Q: What is the target?

A: It is a DUF551 domain-containing protein from an unclassified Sphingopyxis, possibly just one domain of it. The binder is a 90-residue helical minibinder. All structures and outcomes here are computed predictions, and none comes from an experiment.

Target: MESAPKDGTRVLVCWDGDEKMSPHVELGKWKHRFGWCNTYGQAFNGDPDRWMALPDPTAAPSPSPDLAEENERLREALEDTQATLSAVKAEAIADGGGTCVWIAETLNQQMIDNRATLQSISTGNP

Q: Which site does the binder occupy? This is its starting sequence: SIKKGKKEALEYFDEIDEMIDEAENISPSEKRAMRLHVRLMRLAVERAAKKIEEEEDEEDEEKEKSFKSFMKKLKKHMNKRIKTLIEAKQ

Backbone model:
Amino acid sequence: MESAPKDGTRVLVCWDGDEKMSPHVELGKWKHRFGWCNTYGQAFNGDPDRWMALPDPTAAPSPSPDLAEENERLREALEDTQATLSAVKAEAIADGGGTCVWIAETLNQQMIDNRATLQSISTGNP
Amino acid sequence: SIKKGKKEALEYFDEIDEMIDEAENISPSEKRAMRLHVRLMRLAVERAAKKIEEEEDEEDEEKEKSFKSFMKKLKKHMNKRIKTLIEAKQ
Repeated sequence: MESAPKDGTRVLVCWDGDEKMSPHVELGKWKHRFGWCNTYGQAFNGDPDRWMALPDPTAAPSPSPDLAEENERLREALEDTQATLSAVKAEAIADGGGTCVWIAETLNQQMIDNRATLQSISTGNP
Repeated sequence: SIKKGKKEALEYFDEIDEMIDEAENISPSEKRAMRLHVRLMRLAVERAAKKIEEEEDEEDEEKEKSFKSFMKKLKKHMNKRIKTLIEAKQ
């Protein structure tokens, strides 16, 4: 439940149950100061154990919220890498001399390979 | 040959990986993203090392100087980004 969105987004919440009570699922959202609430704003009578995102019937099939968050973090890390390599390249070009050409060529090729990796993470190979 | 520079680069990256592993209050998802960044930077260094070693016109001392200059620039930008992220999370 620590990973669940706490921004008011509606999600399915689940109680795992025990030997006396079957597992069950409710539609819920997080409310500031009240915690997990039903669609009428009433706090649940016990904290949910797990959650999942609602399917969006109007969108193309999208990844689950956890998978989408992971992909976004990985994309950001790759973009950070591209920015870091670009900064090293720019500094090498500004310094000049015989080494700036091979540094720029090497980093350009690595950035090209990284871009291909980014496309592979996002949606596969259309 | 750039044996000394390559050894120092490996030690730097190992130190960064250890910092990520030991960091507290950083989620497993965030650690995976930071490790991806570090892995891609390692690949860039490996490519640069291979390129320098293939240079036929340069002496080993000149190759070491070139690699060291490259690593200095790379460490400067990596340190700024990685250490800032770890410190901001703690």

A: Its second and third helices lie along a helical stretch of the target. That surface mixes nonpolar residues such as L74, L78, L85, V88 and W102 with charged ones such as E70, R73, E91 and D113.

Q: Each round mutates the parent, the best design so far. Suppose A44G/M78F goes into the starting binder. What happens to binding?

A: It is predicted to weaken greatly. In helix 2, A44 rests against target L85 and Q110, whereas glycine only grazes Q110. Position 78, in helix 3, just brushes target T84 either way. Losing alanine's methyl group and helix preference is a plausible cause, though the mutations are not separated.

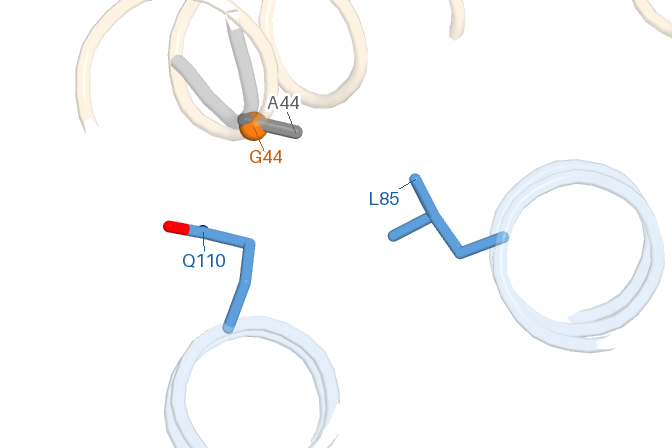
A44G beside target L85 and Q110, with the old side chain gray, the new orange and target residues blue. In every panel, a dashed line is a polar contact in that particular model; the discussion ignores those that don't recur across predictions.

Q: Can H37A/A48E out-bind the parent?

A: No, it is predicted to fall far short, with no reliable placement on the target. In the parent, helix 2's H37 lies against target T81 and hydrogen-bonds to it, which alanine's side chain cannot do. A48E also puts a charge near target W102 and T106. Either could be responsible.

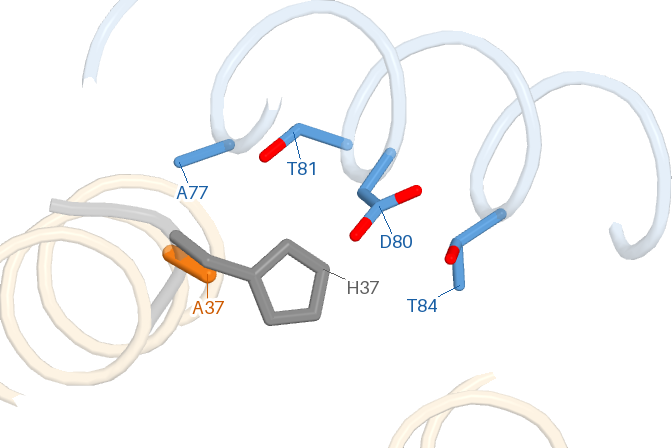
H37A laid onto the parent's pose, near target A77, D80, T81 and T84.

Q: With H37G/F70Q, would the binder hold on more firmly?

A: No, far less firmly by prediction, and its position is uncertain. Glycine removes the histidine that meets target T81. In helix 3, F70 normally covers target V88, I103 and L107, a greasy patch that polar glutamine probably suits poorly.

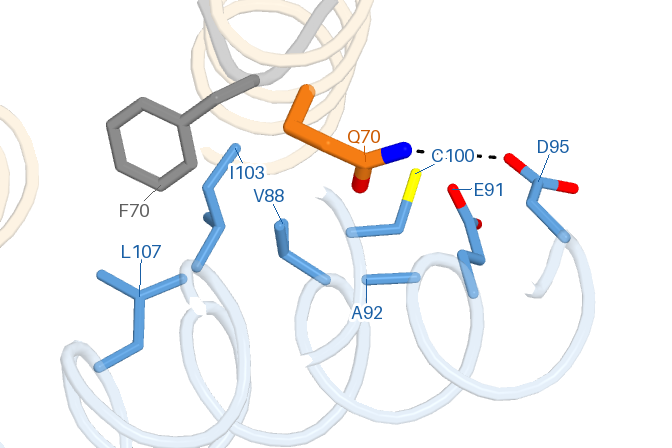
F70Q with target residues including V88, I103 and L107.

Q: Suppose A48I/L74H is introduced. What then?

A: Probably little change in predicted binding. Where A48 hardly reaches the target, isoleucine meets W102, T106 and L107. Helix 3's position 74 stays in only light contact. Binder E62 and S66 gain target T99, but A44 and K73 lose contacts, so gains and losses may cancel. The starting design remains the parent.

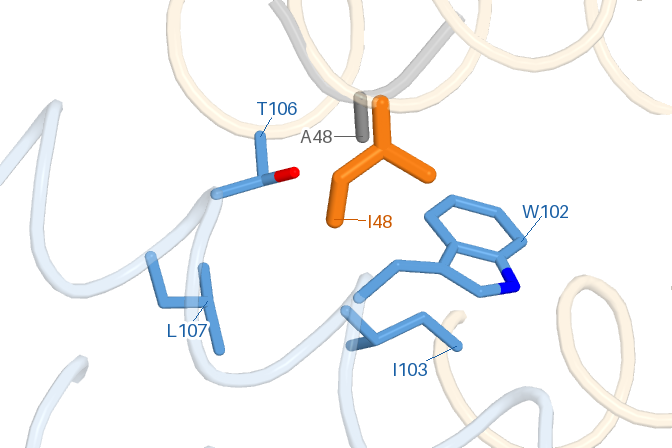
A48I beside target W102, I103, T106 and L107.

Q: Can L36F/M41N beat the parent?

A: Yes, the prediction says it can, and both mutations are carried forward. In helix 2, L36 lies against target L74, while the larger phenylalanine also reaches L78 and I121. N41 largely gives up methionine's contact with target T81, T84 and L85. Elsewhere, binder K51 gains a salt bridge to target E105. The ring's wider nonpolar coverage is an appealing explanation, but neither mutation appears alone.

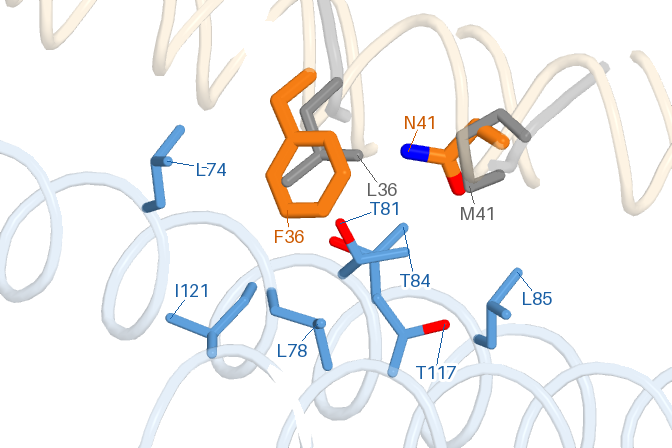
L36F/M41N with target L74, L78, T81, T84, L85 and I121.

Q: Would L40E/A48E/K51E/L74A give a firmer hold?

A: No, a much looser one is predicted, without a dependable pose. In the parent, helix 2's L40 nestles against target L78 and T81, where a charge is probably costly to bury. K51E replaces the partner of target E105, A48E adds another acid nearby, and L74A trims a side chain touching target V88. The blame cannot be divided among them.

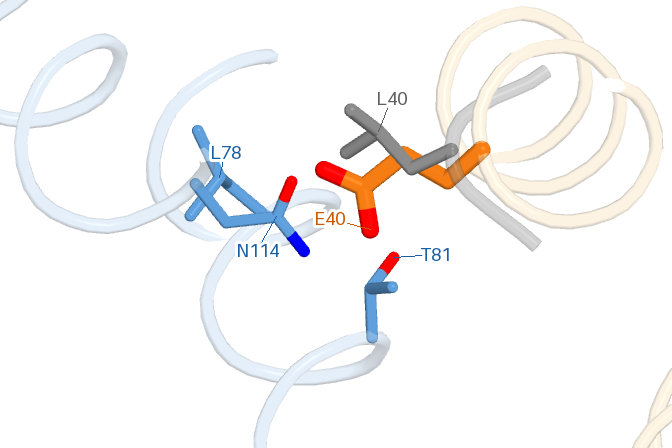
L40E laid onto the parent's pose, near target L78, T81 and N114.

Q: Suppose the binder carries R47K/K63E. How does it fare?

A: Predicted binding drops sharply. Helix 2's R47 lies along target T106 and Q109, hydrogen-bonds to Q110 and forms a salt bridge with D113. Lysine keeps only T106. Helix 3's position 63 skims target W102 before and after. Arginine's broad guanidinium group can serve several partners at once, so charge alone may not be enough here.

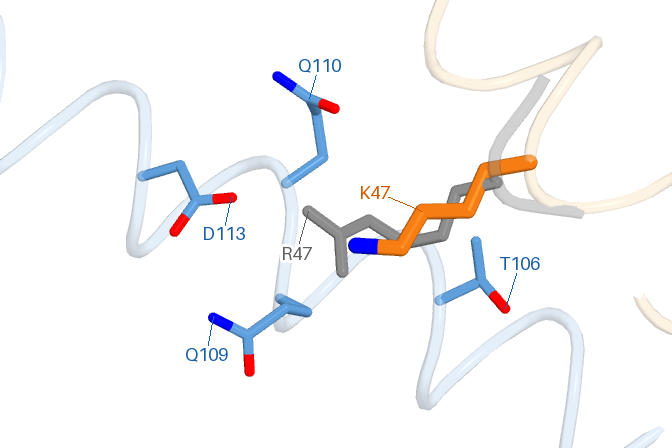
R47K beside target T106, Q109, Q110 and D113.

Q: Can E30D/L40K outdo the parent?

A: No, it is expected to bind far more weakly, and no trustworthy pose emerges. E30D shortens a helix 2 side chain that leans on target R73. L40K brings a charge to target L78 and T81. Variants with either charge at binder position 40 fare badly, suggesting a need for nonpolar contact, though both carry other mutations.

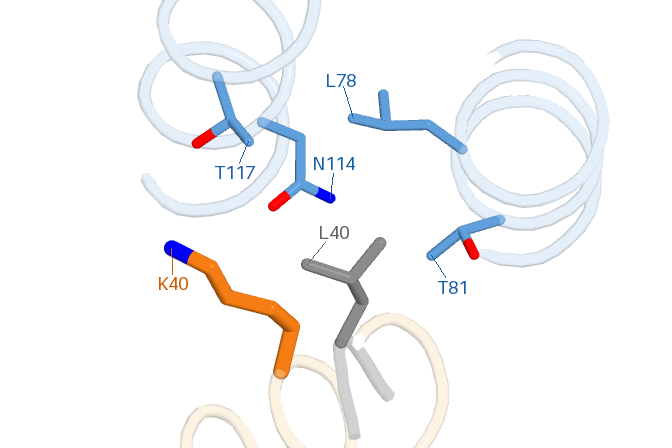
L40K laid onto the parent's pose, near target L78, T81, N114 and T117.

Q: Would R81Y/K89H make the binder grip more tightly?

A: Yes, more tightly in the prediction, and this becomes the parent. In helix 3, R81 forms a salt bridge with target D80, and tyrosine rests against that residue instead. Position 89 has no lasting target contact in either form. An exposed salt bridge may be worth little, but the contacts do not really explain the gain.

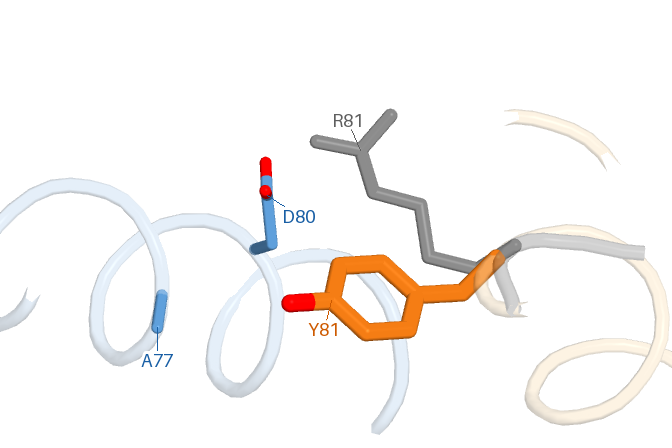
R81Y beside target A77 and D80.

Q: Suppose A33G/R47W is made. What follows?

A: Binding would probably weaken. Helix 2's A33 sits against target R73, which glycine merely grazes. Tryptophan trades arginine's bonds to target Q110 and D113 for contact with P23, W102, I103, T106 and L107. The binder shifts, losing E30's salt bridge to target R73 and H37's hydrogen bond to T81. The new contacts apparently do not repay these losses.

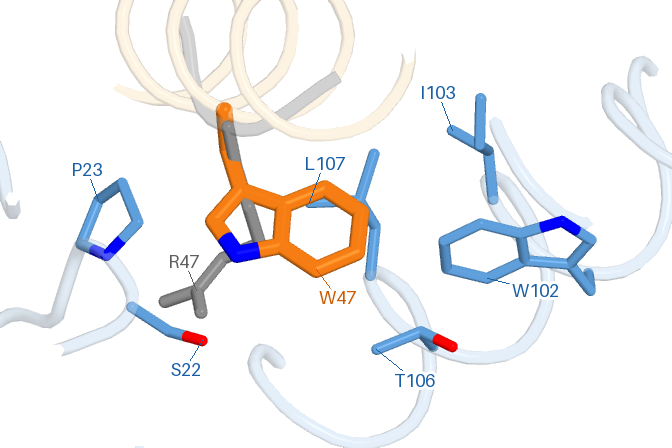
R47W with the old binder laid onto the new pose, near target P23, W102, I103, T106 and L107.

Q: Can R32E/R47K bind better than the parent?

A: No, it falls far behind in the prediction. Helix 2's R32 pairs with target E70, whereas glutamate carries the same charge as E70 and makes no stable contact. K47 retains a hydrogen bond to target Q110 but loses D113. Both salt bridges disappear, and either loss could matter.

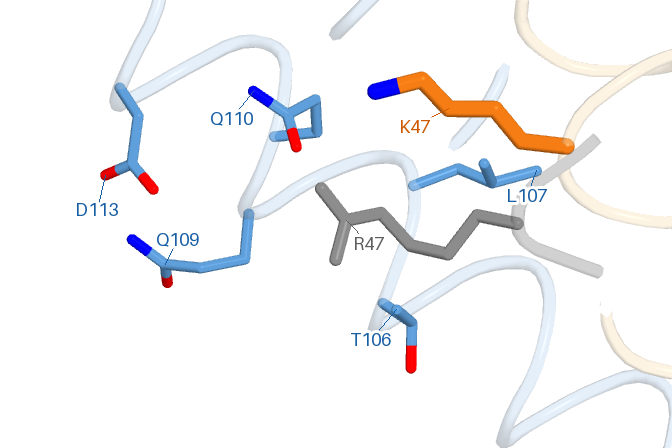
R47K with target T106, L107, Q109, Q110 and D113.

Q: With L43I/A44Q, would the hold be firmer?

A: No, it is predicted to be much weaker, with no convincing pose. In helix 2, L43 only brushes target Q110, while A44 fits against L85 and Q110. Glutamine may be too large for that space, just as glycine may be too small, although isoleucine's branching could also disturb the helix.

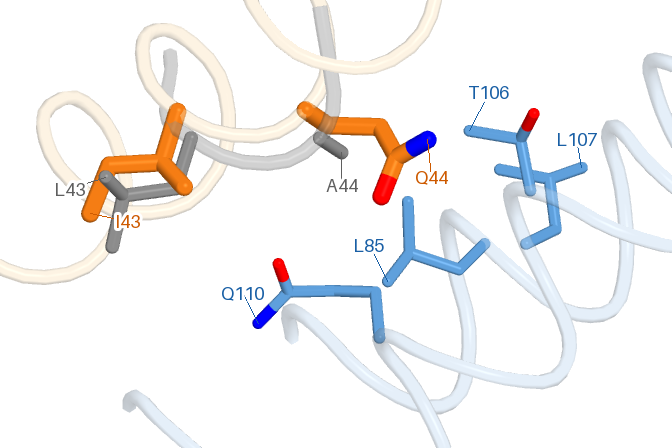
L43I/A44Q near target L85, T106, L107 and Q110.

Q: Suppose F36W/K76Q is introduced. What happens?

A: Predicted binding weakens. Tryptophan keeps target L74 and reaches T117, but loses phenylalanine's contact with L78 and I121, so the bigger ring seems to fit less well. K76Q also removes helix 3's salt bridge to target E91, which could contribute.

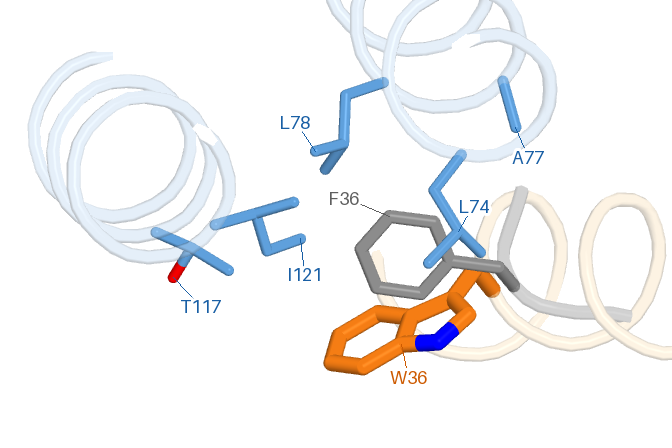
F36W beside target L74, A77, L78, T117 and I121.

Q: Can I26V/T84D out-bind the parent?

A: No, the prediction is about a tie. Neither the binder's loop position 26 nor its helix 3 position 84 engages the target consistently, before or after. H37 loses its hydrogen bond to the backbone of target T81 without evident cost. The parent stays.

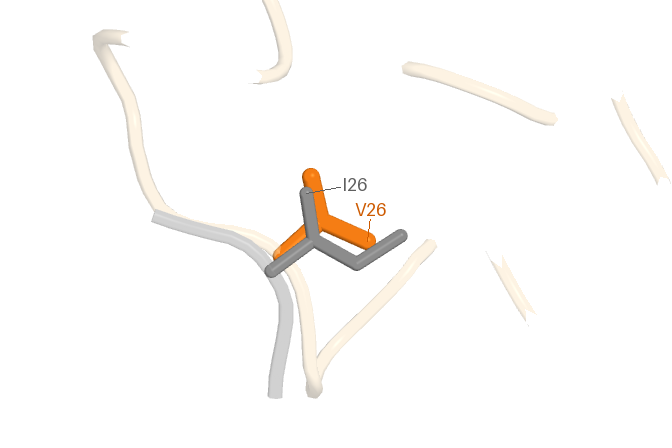
I26V, with no target residue close enough to draw.

Q: Would I26V/E87K hold the target more firmly?

A: No, about as firmly as before, by prediction, so it is not kept. Helix 3's position 87, like position 26, makes no regular target contact, which probably explains why even a charge reversal matters little.

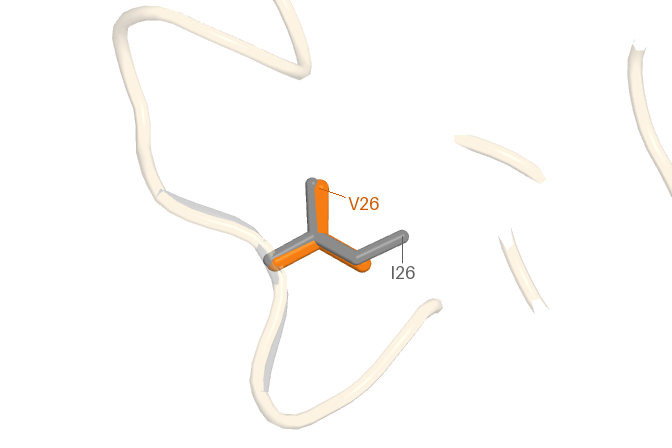
I26V, with no target residue near enough to show.

Q: Suppose the mutations are E30Y/Y81V. What becomes of binding?

A: It would probably weaken a great deal, and the binder cannot be placed with confidence. Tyrosine cannot reproduce E30's salt bridge to target R73, and valine lacks the reach that brings Y81 to target D80. Either loss, or both, may be the cause.

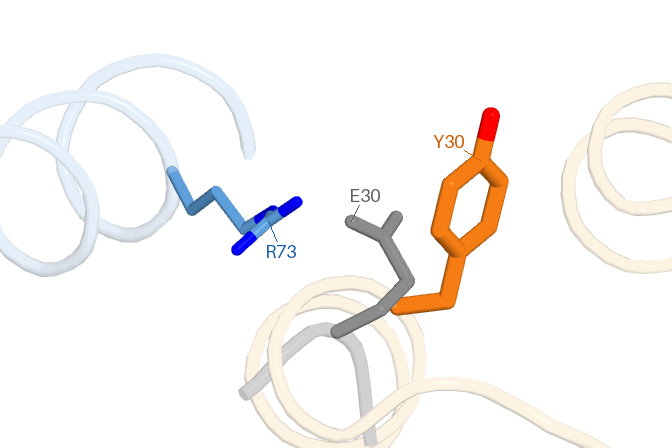
E30Y laid onto the parent's pose, near target R73.

Q: Can G5L/A48L/K51E/E62T surpass the parent?

A: Yes, it is predicted to, and all four mutations are kept. L48 reaches target W102, I103 and T106, where alanine makes little contact. E51 gives up lysine's salt bridge to target E105 but hydrogen-bonds to W102 and T106 while still lying against W102. Helix 3's T62 just grazes target T99, and helix 1's L5 makes no steady contact, though it may stabilize its helix. Binder F36 gains target T117 and L118 while losing L78.

A better fit around target W102 is a reasonable inference, but no single mutation earns the credit. Isoleucine at 48 earlier belongs to a tie, and K51E to a large predicted loss, so the accompanying mutations matter.

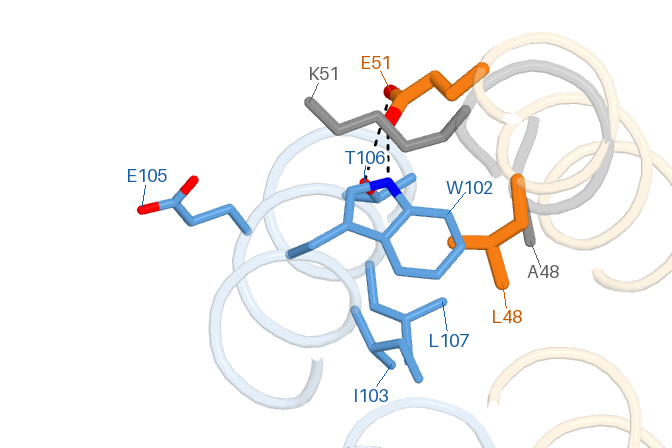
A48L/K51E beside target W102, I103, E105, T106 and L107.

Q: Which design is best overall?

A: This last one, carrying G5L/L36F/M41N/A48L/K51E/E62T/R81Y/K89H. It is predicted to bind far better than the start, and its interface is modelled with confidence.

Final binder: SIKKLKKEALEYFDEIDEMIDEAENISPSEKRAMRFHVRLNRLAVERLAKEIEEEEDEEDETKEKSFKSFMKKLKKHMNKYIKTLIEAHQ

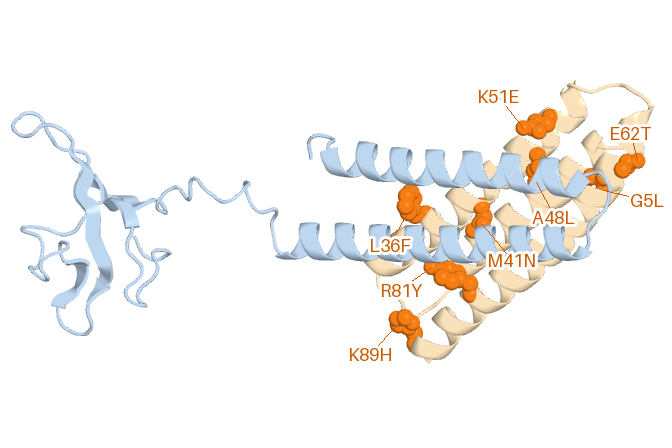
The final complex, with the target pale blue, the binder pale orange and side chains that differ from the start as orange spheres.

Q: What does this target want from a binder?

A: The predictions favor a nonpolar strip with polar partners along its edges, though combined mutations make each preference an inference. On helix 2, they favor phenylalanine at 36 against target L74, L118 and I121, leucine at 40 against L78, and a small alanine at 44 against L85. Around target W102, the best design places L48 and I52, with E51 supplying hydrogen bonds. On helix 3, F70 covers target V88 and L107, and Y81 rests on D80.

Among the binder's polar residues, the predictions favor keeping E30 for target R73, R32 for E70, H37 for T81 and especially R47 for Q110 and D113. Binder K73 and H77 also meet target D95 and E91, respectively, though neither is varied.

They argue against charges at binder position 40, glutamate at 48, glycine or glutamine at 44, tryptophan at 36, glutamine at 70, shrinking H37 and replacing R47. The changes at binder positions 26, 84 and 87, which have no steady target contact, make little predicted difference.